Biochemist: The target is a DinB-like domain-containing protein from Paenibacillus.

Target sequence: MSNKAALSYDRTAEEILKYKEFDEQRLLEPISEGKWSVKEIIGHLYYWDKFILQNHVPYMNEGSNLNAFPNHDSHNREAIEYISVFTTTGSLIDEFVLNRRILIKAISGIDSNAKFTIGSGKRQFTVDKYLKIFIDHDFHHLKQMNERLS

Starting minibinder sequence: DYVLSEEDEVMFEDAVETLSRQIGMPIPPGSRIYRQLRRLFRRLKKEGKNWDTILIGFFVFIFSQ

Structure prediction before any mutation:
């Protein structure tokens, strides 16, 4: 994993940690009509991190084929249901940050030259190319949350 | 109104097929997702993005739904 990728991934955790300073009611309000709240977006990011750490990272070896990504509609609905176990957004944030740092450490141990495939696709990935998906995904959601909370 | 070349059309179909196989879900022409990905592709091609960047954009779009 490149230093730039690791710093970006960790920066998301640092930015989200700052959200603990906002009133809980603001964090529970949808960012706009029909959209997720800040709490739900953080839970969504957390649930994707859990999938990555459990289902893809252990298998990122040269020549491996990783299972397909989960159905996005089902995965995202499960994320929303899962966050109901967190009585406060602050506790969800703490768990997200802890898990994100575990994920960064696990990825740092992967051979940066190892190439693998995903699902039935024939295109090859390295860990850095794979992570670019989720770094850009983080950026997308950070922009949404920061615009709401500014 | 960026006009897609024949080569661009092939690139779009390849990116959609690649995405479909990696998420294990069909993306048939005429579906809402297919049309949204086509609009995204047009925008990214207008910006001069390469195939790898376009595929990443498709993943981000899908995962953010």
């Amino acid at each position: 994993m490149s230093n730039k990728a690791a710093l970006s991934y960790d920066r998301t955790a640092e930015e989200i940690l700052k959200y603990k300073e906002f009133d809980e009611q603001r964090l529970l309000e949808p960012i706009s009509e029909g959209k997720w709240s800040v709490k739900e977006i953080i839970g969504h990011l957390y649930y994707w991190d859990k999938f990555i750490l459990q289902n893809h990272v252990p298998y990122m070896n040269e020549g491996s084929n990783l299972n397909a990504f989960p159905n996005h509609d089902s995965h995202n609905r499960e994320a929303i249901e899962y966050i109901s176990v967190f009585t406060t957004t602050g506790s969800l944030i703490d768990e997200f940050v802890l898990n994100r740092r575990i994920l960064i450490k696990a990825i740092s141990g992967i051979d940066s030259n190892a190439k693998f495939t995903i699902g039935s696709g024939k295109r090859q990935f390295t860990v850095d190319k794979y992570l670019k998906i989720f770094i850009d995904h983080d950026f997308h959601h950070l922009k949404q949350m920061n615009e709401r909370l500014s | 109104d960026y006009v897609l070349s024949e080569e661009d059309e092939v690139m779009f179909e390849d990116a959609v097929e690649t995405l479909s196989r990696q998420i294990g879900m069909p993306i048939p022409p005429g579906s809402r997702i297919y049309r949204q990905l086509r609009r995204l592709f047009r925008r990214l091609k207008k910006e001069g993005k390469n195939w790898d960047t376009i595929l990443i954009g498709f993943f981000v779009f899908i995962f953010s739904q």

Structural biologist: All structures and binding effects here are computed, and would need confirming by experiment.

Biochemist: The binder's Thr53, in helix 3, has no stable contact with the target. Does T53D improve binding?

Structural biologist: Yes, it is a predicted improvement, and this mutant becomes the current lead. Asp53 has no stable partner either, so contacts don't explain the gain. Longer-range attraction to the target's lysines is one possibility.

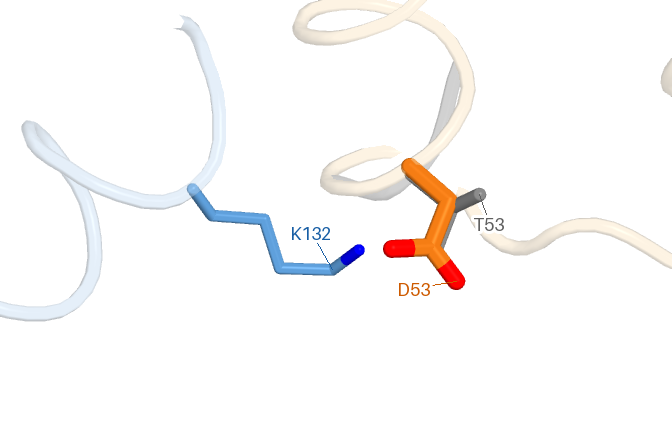
T53D near the target's Lys132, with the old side chain gray, the new one orange and target residues blue. Only one of the repeated predictions is pictured each time, with dashes for its possible hydrogen bonds; the discussion ignores those that don't recur across predictions.

Biochemist: In binder helix 1, Arg21 lies against the target's Ser120 and Gly121, sharing a backbone hydrogen bond with the serine. Does R21K gain or lose affinity?

Structural biologist: Neither; predicted affinity is about the same, so the lead stands. Lysine keeps those contacts, as seems reasonable for a similar side chain and a bond between backbones.

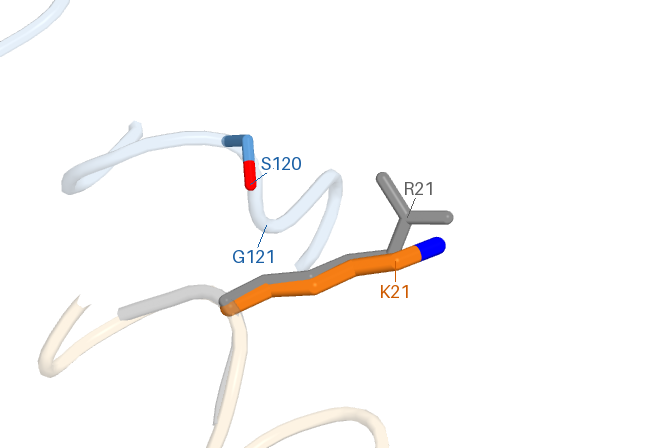
R21K beside the target's Ser120 and Gly121.

Biochemist: The binder's Phe63, in helix 3, nestles among the target's Trp48, Phe69, Ile133 and Phe134, while its backbone hydrogen-bonds to His44 and Asn76. Should I expect F63I to leave binding intact or change it?

Structural biologist: Change it for the worse, by prediction, so phenylalanine stays. Isoleucine keeps the hydrogen bonds and touches the target's His137, but loses Phe69 and Ile133. A smaller, branched side chain probably cannot span this hydrophobic pocket.

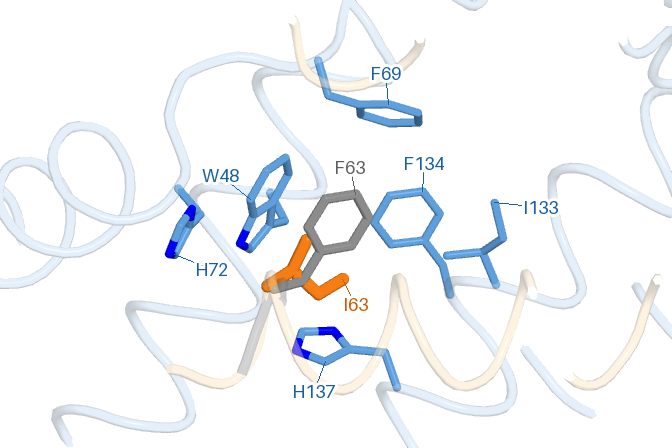
F63I among the target's Trp48, Phe69, Ile133, Phe134 and His137.

Biochemist: Thr18, in binder helix 1, only grazes the target's Arg123. Is T18D an improvement?

Structural biologist: Yes, modelled binding improves, and the replacement joins the lead. Asp18 forms a salt bridge with the target's Arg123 and hydrogen-bonds to the backbone of Lys122 and Arg123. A carboxylate likely suits this loop because it can both accept backbone hydrogen bonds and pair with a positive charge.

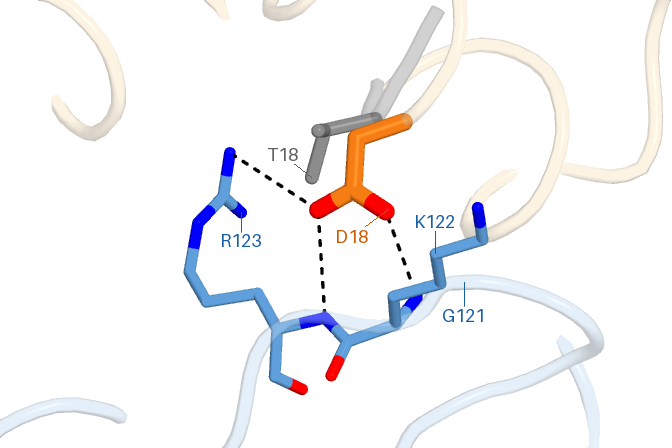
T18D beside the target's Gly121, Lys122 and Arg123.

Biochemist: The binder's terminal Gln65 rests on the target's His72, with its backbone hydrogen-bonded to Asn76. Tell me whether Q65L gains or loses affinity.

Structural biologist: Neither, as computed, and the lead is unchanged. Leucine preserves both interactions, which apparently don't need glutamine's amide. Elsewhere, small shifts include the backbone of binder Phe63 switching from the target's Asn76 to His137.

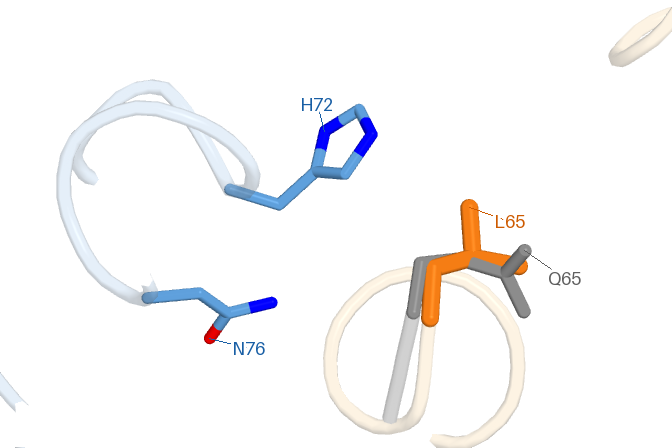
Q65L with the target's His72 and Asn76.

Biochemist: Binder Arg21 touches the target's Ser120 and Gly121, and Asp52, in binder helix 3, forms a salt bridge with the target's Lys129. Do R21H and D52Q together leave binding intact?

Structural biologist: They are predicted to weaken it, so neither is kept. His21 adds a hydrogen bond to the target's Ser120 but leaves Gly121, while Gln52 touches the target's Lys129 without pairing charges. The lost salt bridge is a plausible cause, though the two effects can't be separated.

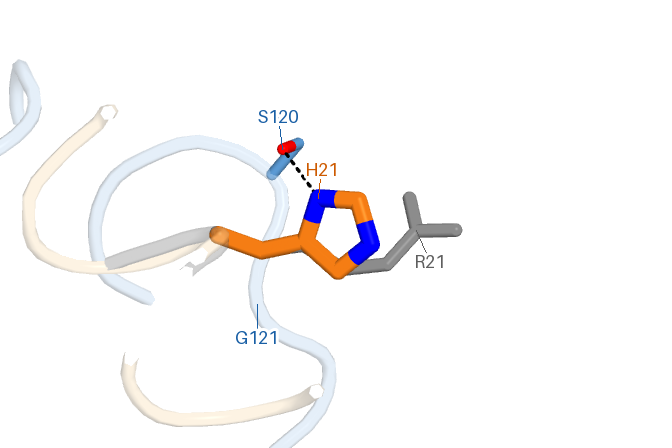
R21H beside the target's Ser120 and Gly121.

Biochemist: Back at binder Gln65, which contacts the target's His72 and Asn76, does Q65I improve binding?

Structural biologist: No; predicted binding is neither better nor worse, and glutamine stays. Isoleucine makes the same contacts, again suggesting that this terminal side chain matters little.

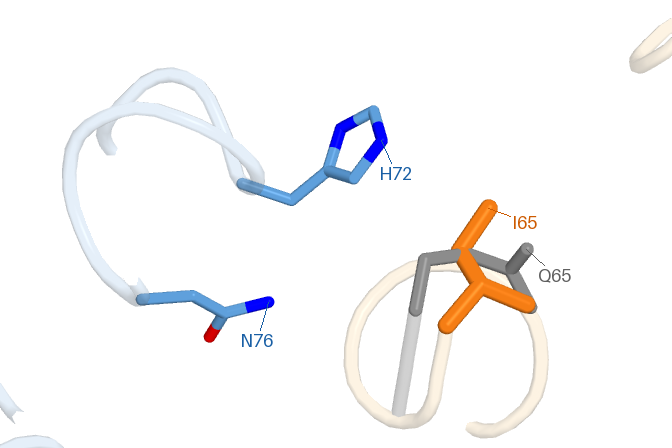
Q65I with the target's His72 and Asn76.

Biochemist: Gln22, in binder helix 1, leans on the target's Ile118 and Phe125 and shares a backbone hydrogen bond with Phe69. Binder Arg21 meets the target's Ser120 and Gly121. Does R21K with Q22S gain or lose affinity?

Structural biologist: It gains predicted affinity, and both replacements enter the lead. Ser22 gives up the target's Phe125, keeps its other contacts and adds a hydrogen bond to the backbone of the target's Ile118. Lys21 holds only the target's Ser120. Since R21K alone was neutral earlier, serine probably drives the gain, perhaps by fitting more easily against this loop.

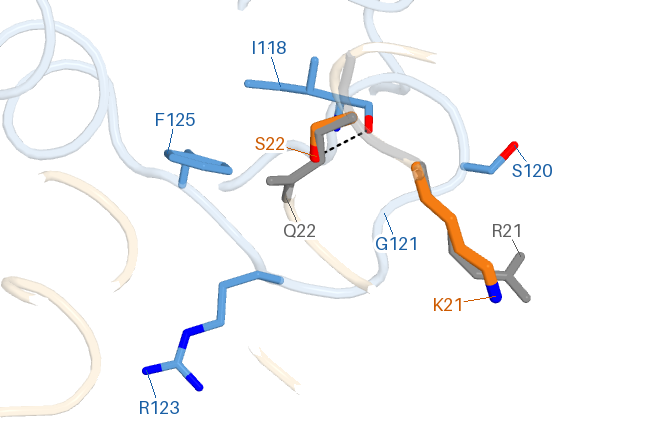
Q22S and R21K near the target's Ile118, Ser120, Gly121 and Phe125.

Biochemist: Ile23, in binder helix 1, touches the target's Phe69, which also lines the pocket around binder Phe63. Should I expect I23F with F63Y to change binding?

Structural biologist: Yes, greatly for the worse in the prediction, so both are dropped. Phe23 still meets the target's Phe69 and Tyr63 stays in the pocket, but its backbone bond to the target's His137 disappears, as do the contacts of binder Gln65. The added hydroxyl may be hard to accommodate, although this pair doesn't isolate it.

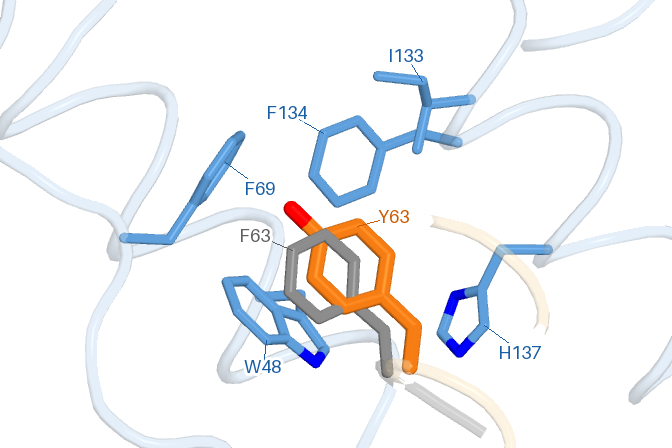
F63Y among the target's Trp48, Phe69, Ile133, Phe134 and His137.

Biochemist: Binder Lys21 sits against the target's Ser120, bonded backbone to backbone. Is K21N an improvement?

Structural biologist: No; computed binding is much the same, and lysine remains. Asparagine keeps those contacts and adds another hydrogen bond to that serine through its own backbone, with no evident benefit.

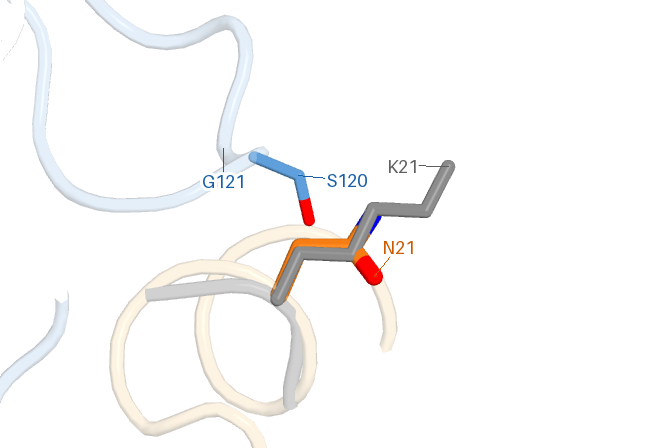
K21N beside the target's Ser120 and Gly121.

Biochemist: In the current lead, Asp18 touches the target's Arg123 and hydrogen-bonds to the backbone there and at Lys122. Does D18E gain or lose affinity?

Structural biologist: Neither, by prediction, so aspartate stays. Glutamate keeps those bonds and also lies along the target's Gly121 and Lys122, suggesting that either carboxylate can reach. Binder Ser22 loses its hydrogen bond to the target's Ile118, so that bond may be dispensable.

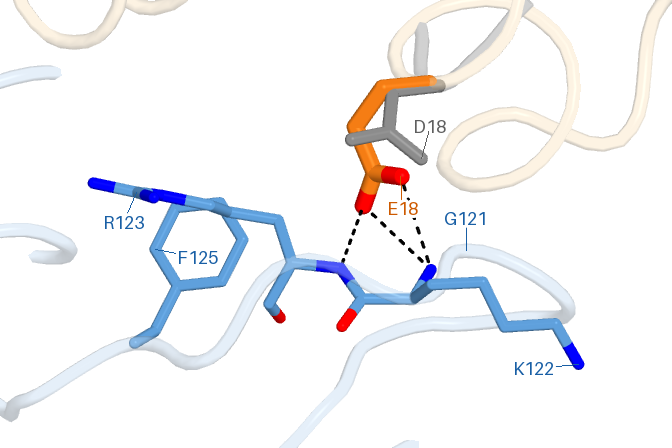
D18E with the target's Gly121, Lys122, Arg123 and Phe125.

Biochemist: Binder Phe63 contacts the target's Trp48, Phe69, Ile133 and Phe134, its backbone now bonded to His44 and His137. Would F63W leave binding intact?

Structural biologist: No, modelled binding becomes far worse, and the lead stands. Tryptophan keeps the hydrophobic partners and reaches the target's His72, but loses both backbone bonds, while binder Met25 and Gln65 come away from that histidine. The larger ring probably unseats the end of the helix.

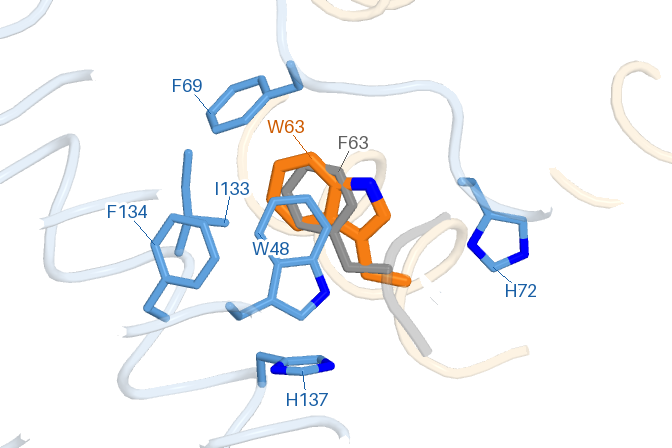
F63W among the target's Trp48, Phe69, His72, Ile133 and Phe134.

Biochemist: Trp51, in binder helix 3, lies against the target's Arg123. Does W51Q improve binding?

Structural biologist: No; it is predicted to be neither better nor worse, and isn't kept. Glutamine only brushes the arginine, and the binder's hydrogen bonds to the target's Lys122 and Ile118 drop out. The large ring seems to contribute little.

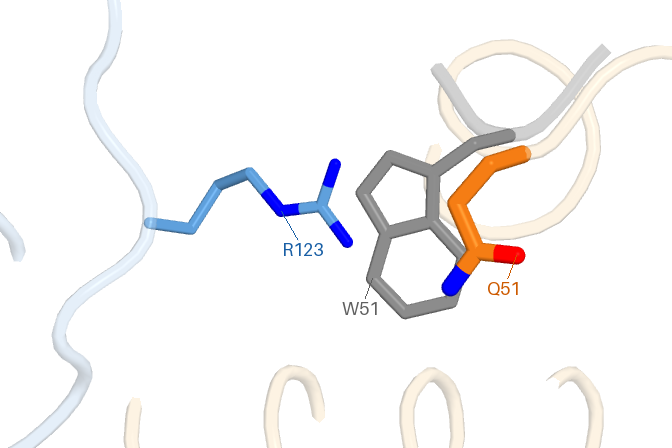
W51Q beside the target's Arg123.

Biochemist: In binder helix 1, Ala15 has no lasting target contact, and Lys21 meets the target's Ser120. Does A15V with K21R gain or lose affinity?

Structural biologist: Neither; expected affinity hardly moves, so the lead is retained. Val15 also finds no steady partner, and Arg21 regains the target's Gly121, consistent with arginine and lysine being interchangeable here.

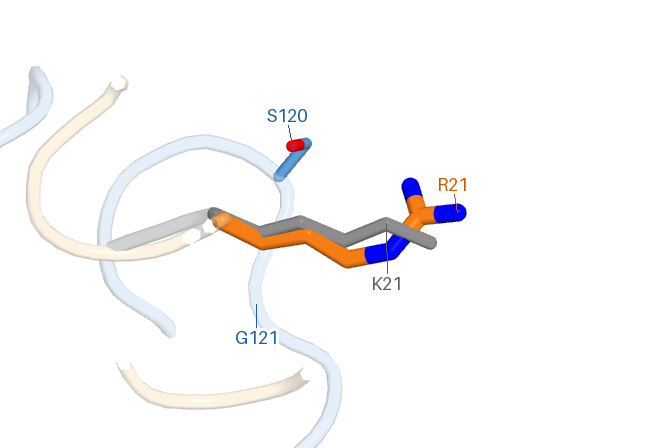
K21R beside the target's Ser120 and Gly121.

Biochemist: With binder Phe63 seated among the target's Trp48, Phe69, Ile133 and Phe134, should I expect F63Y alone to change binding?

Structural biologist: Yes, predicted binding falls sharply, so phenylalanine stays. Tyrosine hydrogen-bonds to the backbone of the target's Pro70 and touches His72, but loses Ile133, Phe134 and His44. The geometry differs from the double mutant's, yet both suggest that the pocket accommodates the hydroxyl poorly. This loss needs no help from I23F.

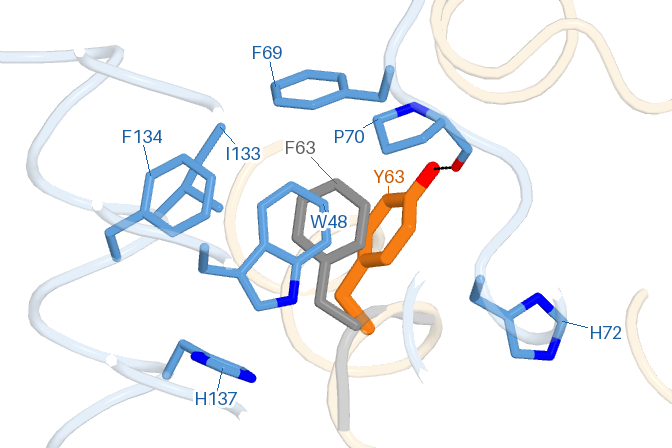
F63Y with the target's Trp48, Phe69, Pro70, His72, Ile133 and Phe134.

Biochemist: Binder Asp18 holds the target's backbone at Lys122 and Arg123, and binder Phe63 fills the hydrophobic pocket. Is D18T with F63L an improvement?

Structural biologist: No, a predicted regression, and neither is adopted. Thr18 touches the target's Arg123 without the hydrogen bonds, and Leu63, like isoleucine, misses the target's Phe69 and Ile133. Earlier mutants suggest that both could hurt, but their shares are unknown.

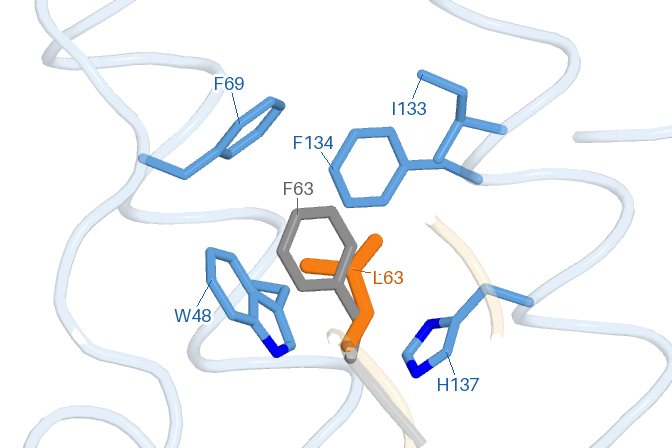
F63L among the target's Trp48, Phe69, Ile133, Phe134 and His137.

Biochemist: Which design comes out best overall?

Structural biologist: The one carrying T18D, R21K, Q22S and T53D, which is predicted to bind far better than the start, with a confidently modelled interface.

Its sequence: DYVLSEEDEVMFEDAVEDLSKSIGMPIPPGSRIYRQLRRLFRRLKKEGKNWDDILIGFFVFIFSQ

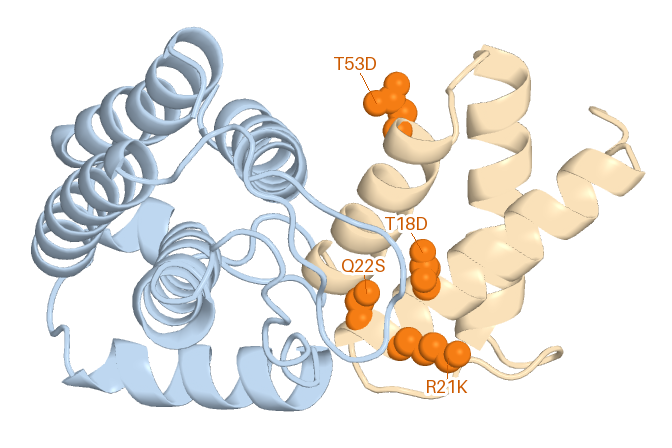
The final complex, with the target pale blue, the binder pale orange and side chains that differ from the start as orange spheres.

Biochemist: What does this target want from a binder?

Structural biologist: In helix 3, the predictions favor phenylalanine at binder position 63, spanning the target's Trp48, Phe69, Ile133 and Phe134. The binder's Ile56, Phe59 and Val60 extend that hydrophobic face, though no mutant tests them. Aspartate is favored at binder position 53, for unclear reasons, and is probably worth keeping at 52, opposite the target's Lys129.

In helix 1, they favor aspartate or glutamate at binder position 18, facing the target's Lys122 and Arg123, and probably a small serine at 22. Binder positions 21, 51 and 65 tolerate the single replacements tried.

Above all, they argue against altering binder Phe63: designs with smaller aliphatic residues there fare worse, and those with tyrosine or tryptophan far worse.